# A nanobody against a clostridial aspartate kinase

The surface covered by this nanobody lay where a helix of the target, an aspartate kinase from Clostridia, ran beside an exposed strand. The effects described here were judged at the interface of computer-predicted structures, and none was measured.

Target sequence: MSKFNPVIKTCEDVTLIKLMNVPSDMVFIGEVFGKIAELSVDVNMISLSEKSNRSVLAFTVKDDDFIKTVEYTSKLKDGSVKPIVSSGNCIISIVDVAMENAPGVAARVFKTLAEANVQIMLITTSESQISVLVTRADFDDAVDSLSRQFV

Starting nanobody: QVQLVESGGGSVQAGGSLRLSCAASGSTSSIKGIGWFRQAPGKEREGVAALIPRYGVLYYANSVKGRFTVSLDNAKNTVYLQMNSLKPEDTALYYCAASLRLSPRVLDEGRMDYWGQGTQVTVSA

Predicted starting complex, target first:
């Protein structure tokens, strides 16, 4: 039986792009990421929050892909779609294939980071991975506290 | 050459609002990024909010998200910082700064080519 024994992976120099007031239309969302893929931009984290007929679409790119990404997104003509950007951030991922059999891991991540006064900018999760986006300023504290909790 | 002049600083009670202005003059078409930094006593200067005019891209430090808004009036070459729900921790000397280089790190102090003189913001409990 596999025990939960995660590894912590990190990725630095990450830009968060938030597109505010995006149409709640999956054809539009698909076109956005289709164009980003055509630009050879690697997207690591995606979050979509719906509010009635408007959404907030948030995603991460590497800092080096920032300019070509915003050149595209700045041309989106859906009225009040306005990008908000945060650069120089870090992704911390807790990775273990046994995670699907270990309930409560996300709760431990939230509690650990809250106790360390680390703000989570974005969080994504899968069956084998939890990833959080944090500022560079919070990065060392976040890695240290998560390592102490999980490694 | 670019010149930046800040105004709108002052004293306000916690929970209050202030609006800072930064008037840009000179070779303003060369500006690729422009925004606001602050320095509290005994602390390093930090980026607060900025924008890239060409793309309409906005930047905010985590500590001010939801409370501060940066905007640009192109006709007046003036950048504004609307500061709402002010806290004593927001007390600082606020600087306007401009970069001639396009970069994803527009809130990085080292990327700025021109600085204003600063305007004081004091938030009392």

Numbering is sequential along each chain and follows no antibody scheme. In the starting model, the binder's CDR2 loop spanned the target helix (F66 to S74) and strand (P83 to V85), while CDR3 lay near target D63, I67 and S87. Each candidate introduced swaps into the best design so far and was compared with it. Swaps were carried forward only where stated.

## The CDR loops across the helix and strand

Once G56Q was in the sequence, predicted affinity was about the same. The CDR2 glycine had only grazed target K82 and P83, whereas glutamine rested against K82. Contact with a flexible lysine side chain apparently added little.

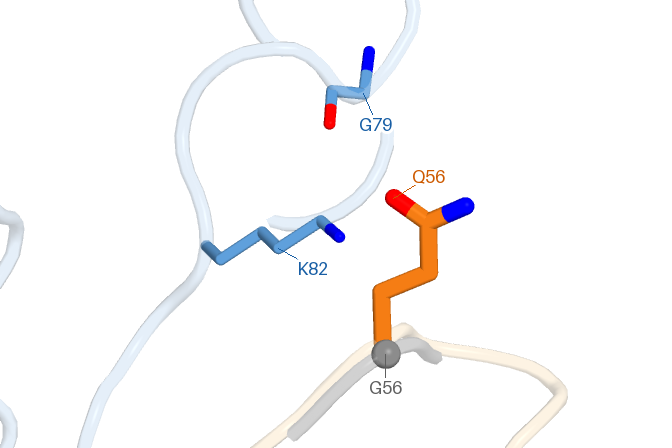
G56Q near target G79 and K82, with the old side chain gray, the new one orange and target residues blue. In every panel, a dashed line is a polar contact in that particular model; the text goes by what most predictions agree on, which may be fewer bonds.

G56Y/V57F/R105N sharply lowered predicted binding, and the complex could not be modelled reliably. Binder V57 had nestled among target V70, P83 and V85, and R105 had formed salt bridges with target D13 and D63. Crowding by the new rings or loss of those bridges may have contributed, but the swaps were not separated.

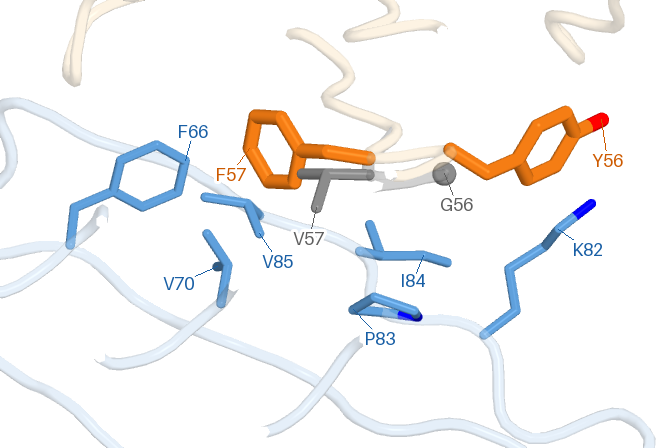
V57F and G56Y laid onto the earlier pose, near target F66, V70 and K82 to V85.

In the presence of Y55N, modelled binding appeared greatly diminished, with no dependable placement of the binder. The CDR2 tyrosine had covered V70, E71 and S74 on the target helix. A small, polar asparagine probably could not replace that broad surface.

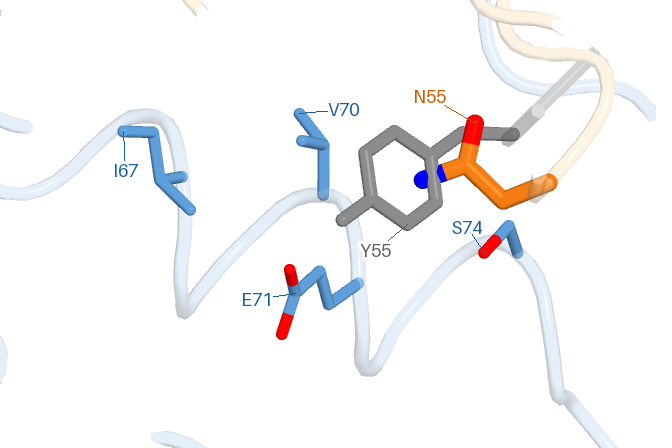
Y55N beside target I67, V70, E71 and S74.

Following L58R/S103V/P104V, predicted binding was much reduced and the pose became uncertain. Binder L58 had made backbone hydrogen bonds with target P83 and V85. In CDR3, S103 had brushed target F66, while P104 had lain against D63 and F66 and hydrogen-bonded through its backbone to S87. Either site could have been disturbed.

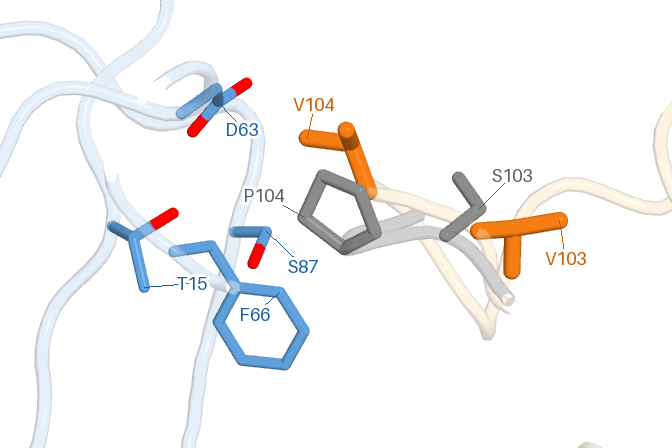
P104V and S103V laid onto the earlier pose, near target T15, D63, F66 and S87.

The computed binding call for L58V/R105K/R111D was a large loss, again without a trustworthy complex. Lysine retained the charge with which binder R105 had met target D13 and D63, though not arginine's hydrogen-bonding geometry. Valine altered a residue paired with the target strand, and R111 had made no steady contact. The cause remained unresolved.

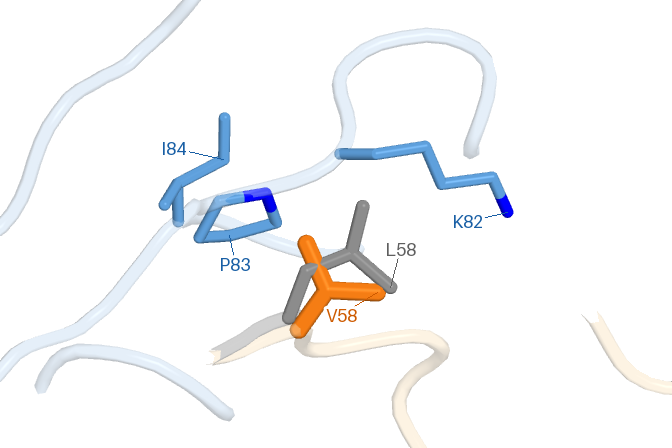
L58V beside target K82, P83 and I84.

## Binder position 55 and the target helix

Once Y55L was in place, expected affinity was essentially unchanged. Leucine touched target E71 but gave up the tyrosine's contacts with V70 and S74, while binder R54 gained a salt bridge to E71. That bridge may have offset the smaller hydrophobic surface.

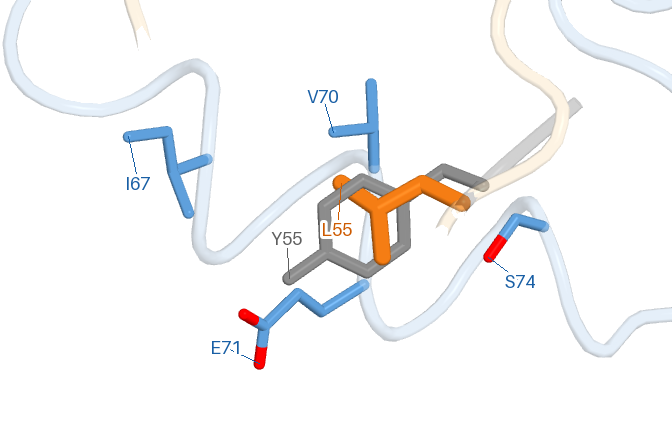
Y55L beside target I67, V70, E71 and S74.

Here Y55F raised predicted binding, and the candidate became the best design so far. Phenylalanine stayed against target V70 and E71, though contact with S74 lapsed in this model, and binder R54 again bridged to E71. The comparison with leucine suggested that the ring was useful, while the tyrosine hydroxyl was dispensable.

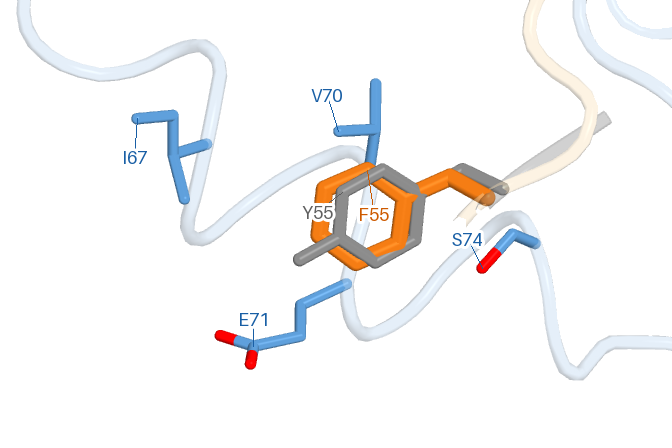
Y55F beside target I67, V70, E71 and S74.

With F55T/L102V/S103L present, predicted binding appeared severely diminished and no reliable pose emerged. The swaps removed the ring over target V70 and E71, shortened the CDR3 leucine touching I67, and enlarged the serine near F66. A small polar residue at position 55 recalled Y55N, although threonine was not tested alone.

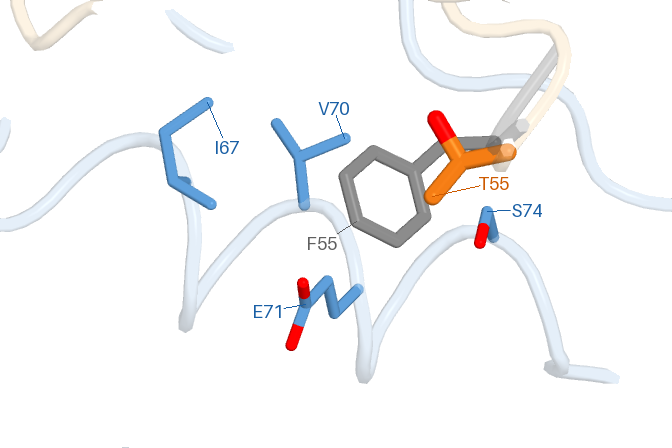
F55T beside target I67, V70, E71 and S74.

## Around target F66 and S87

Following R105Y, modelled binding was enhanced, and this swap was carried forward with Y55F. Arginine's salt bridges to target D13 and D63 gave way to a tyrosine that both lay against D63 and hydrogen-bonded to it. Binder P104 traded its hydrogen bond to target S87 for packing, and L58 lost contact with target I84. Exposed salt bridges compete with water, so a ring with a polar tip may have suited this site better.

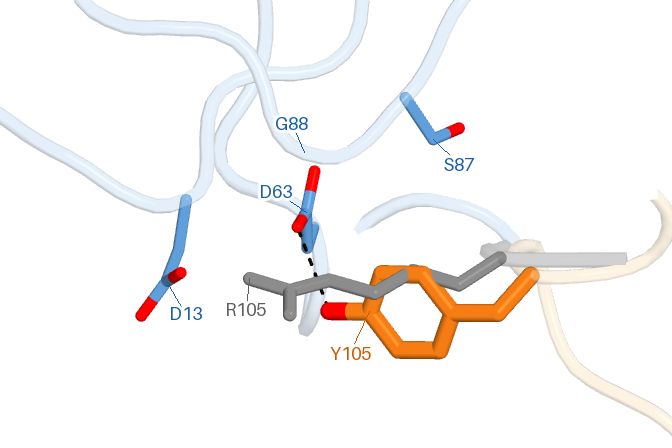
R105Y near target D13, D63, S87 and G88.

The predicted call for G56E/L58Y/Y59W was a loss. Glutamate, like glycine, only skimmed target P83, and Y58 preserved the backbone bonds to P83 and V85. Tryptophan kept the contacts of Y59 with target F66 and V85 and added a hydrogen bond to S87, where binder P104 reverted from packing to hydrogen bonding. These contacts did not explain the decline.

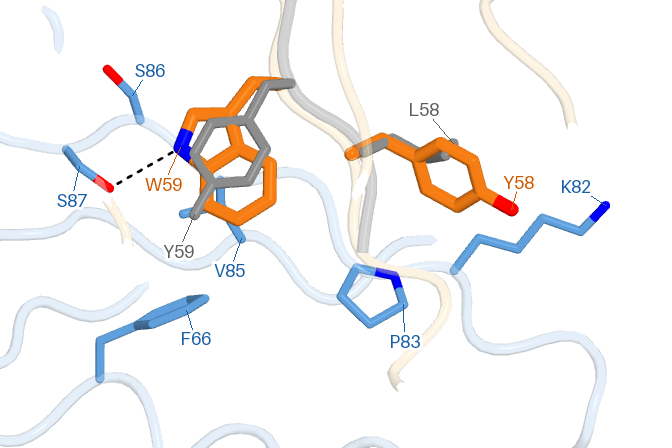
Y59W and L58Y near target F66, K82, P83 and V85 to S87.

Once P104A was introduced, computed affinity was lower. Proline had rested against target F66 and S87; alanine still touched F66 but met S87 through a backbone hydrogen bond instead. The proline ring may have supplied both a close fit and a restraint on the loop.

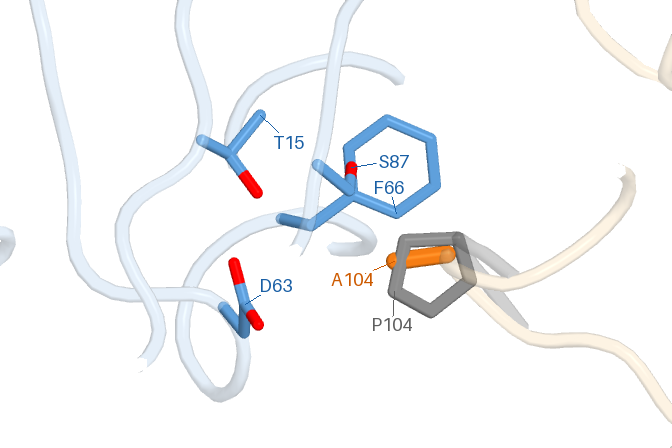
P104A near target T15, D63, F66 and S87.

G56V/L58F/L102W lowered predicted binding steeply, leaving the binder's position in doubt. Larger side chains replaced the glycine near target P83, the leucine paired with the target strand, and the leucine against I67. Crowding or a changed CDR2 turn was plausible, but no single swap could be blamed.

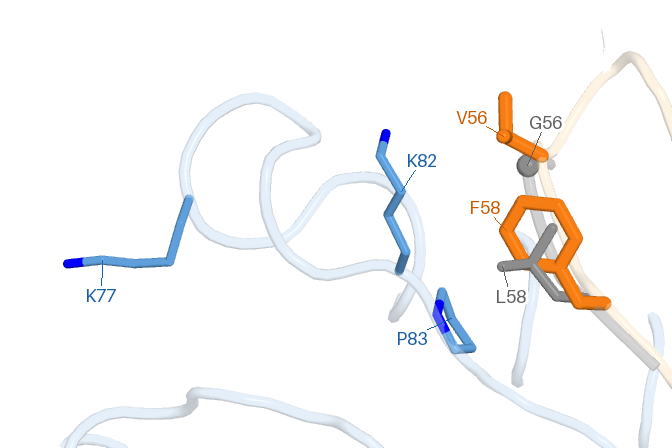
L58F and G56V near target K77, K82 and P83.

## The edges and core of the contact surface

In the presence of R101S, modelled binding appeared largely unaffected. Neither arginine nor serine at this CDR3 position made steady contact with the target, which was consistent with its charge mattering little.

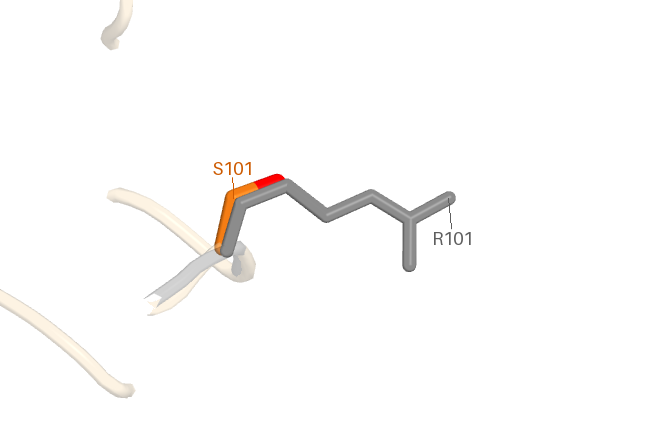
R101S, with no target residue close enough to be drawn.

Following V57W/L58D/S103R, expected binding was greatly reduced and the model gave no convincing complex. Tryptophan may have been too large for valine's place among target V70, P83 and V85. However, aspartate, a poor strand former, also replaced the backbone-paired L58, and arginine replaced the small serine near target F66.

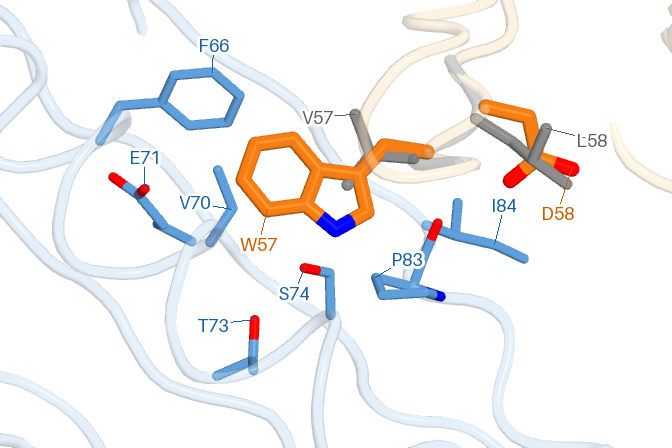
V57W and L58D laid onto the earlier pose, near target F66, V70, E71, S74, P83 and I84.

The computed call for V106M/E109N/R111N was a gain, and all three swaps joined the best design so far. None of these CDR3 positions contacted the target steadily, before or after. Binder P104 regained its hydrogen bond to target S87 in place of packing, while binder Y59 and L102 lost contact with target F66 and I67, respectively. The contacts did not account for the improvement, which may have reflected a change in loop shape.

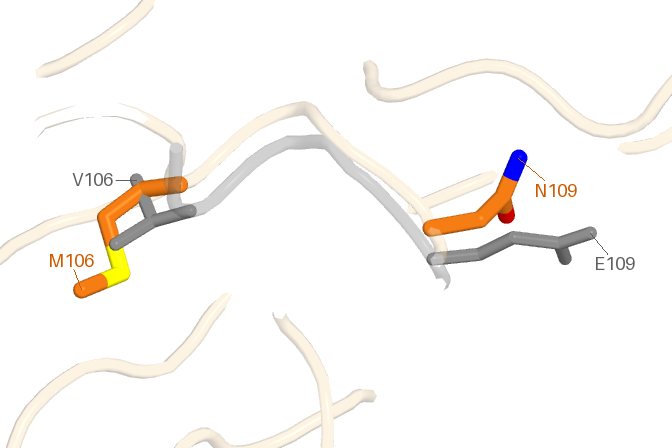
V106M and E109N, with no target residue close enough to be drawn.

Once P104M was in the sequence, predicted affinity fell. Methionine retained contact with target F66 and spread onto D63 and S87, but the backbone hydrogen bond to S87 disappeared, as did the packing of binder Y105 against D63. Since both a smaller and a longer side chain fared worse, proline's compact, rigid ring seemed to matter.

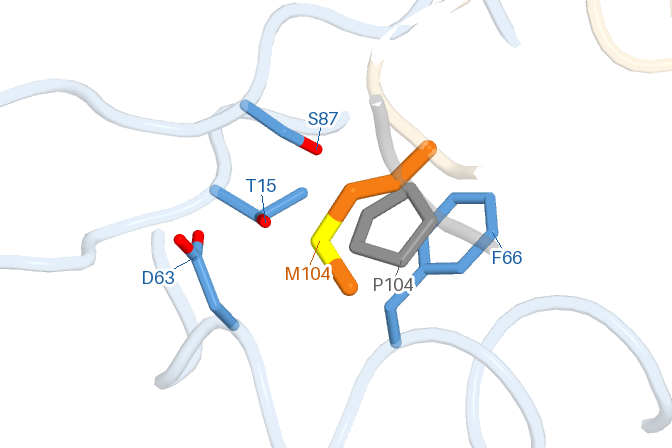
P104M near target T15, D63, F66 and S87.

Here F55I lowered modelled binding. Phenylalanine by then covered target V70, E71 and S74, whereas isoleucine reached only V70. New contacts of binder V57 with target F66 and binder L102 with target I67 evidently did not compensate, suggesting that hydrophobicity without breadth was insufficient.

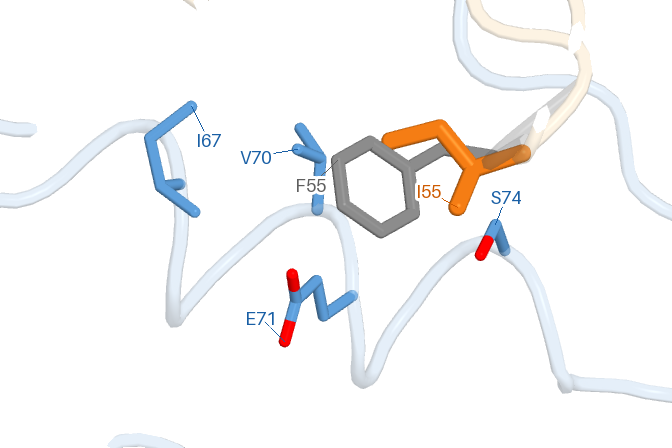
F55I beside target I67, V70, E71 and S74.

With S103R present, predicted binding appeared diminished. Serine had lightly touched target F66 and I67, and arginine only brushed F66, although binder L102 regained contact with I67. The contacts offered no clear explanation, but the new charge found no partner at this hydrophobic patch.

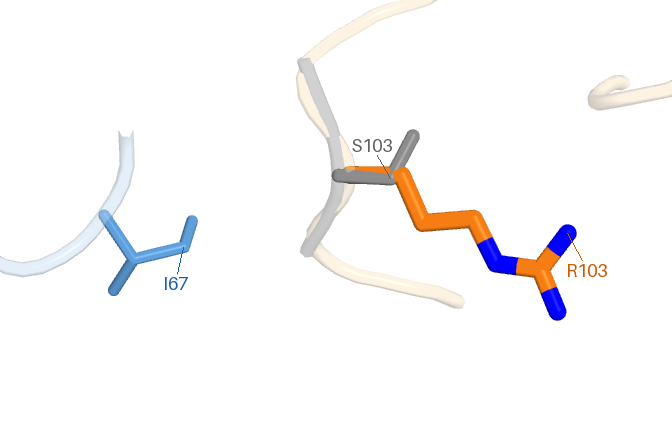
S103R near target I67.

## The interface as a whole

The best design overall carried Y55F/R105Y/V106M/E109N/R111N. Its interface was modelled with confidence, and it was predicted to bind far better than the starting nanobody.

Final sequence: QVQLVESGGGSVQAGGSLRLSCAASGSTSSIKGIGWFRQAPGKEREGVAALIPRFGVLYYANSVKGRFTVSLDNAKNTVYLQMNSLKPEDTALYYCAASLRLSPYMLDNGNMDYWGQGTQVTVSA

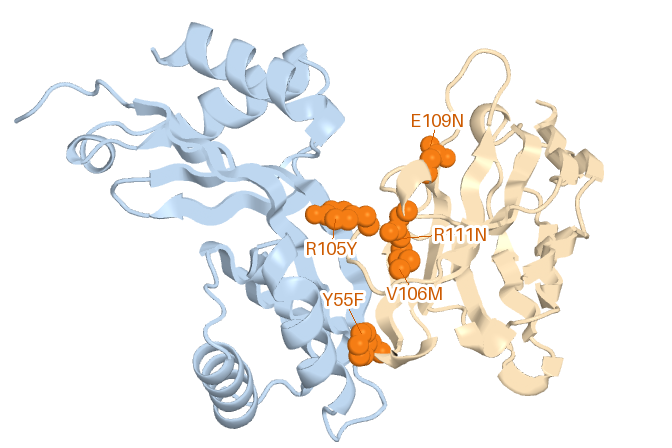
The whole final complex, with the target pale blue, the binder pale orange and side chains that differ from the start shown as orange spheres.

The predictions favored a broad, nonpolar ring at binder position 55, over target V70, E71 and S74. Beside it, the best design retained a compact V57 between helix and strand, and the backbone pairing of L58 with target P83 and V85. Hydrophobic contacts from binder I52, Y59 and Y60 covered target F66, V85 and I84, respectively. In CDR3, the models favored proline at 104, against target F66 and S87, and tyrosine over arginine at 105, against D63. The swaps at 106, 109 and 111 were supported only as a set.

The predictions argued against small polar residues or isoleucine at 55, replacement of P104, and arginine at 103. Every candidate that changed V57 or L58 fared worse, although each carried other swaps as well. Binder K65 remained close to target K18, an untested pairing of like charges. Overall, the models favored close-fitting rings and hydrophobic side chains around a backbone paired with the target strand.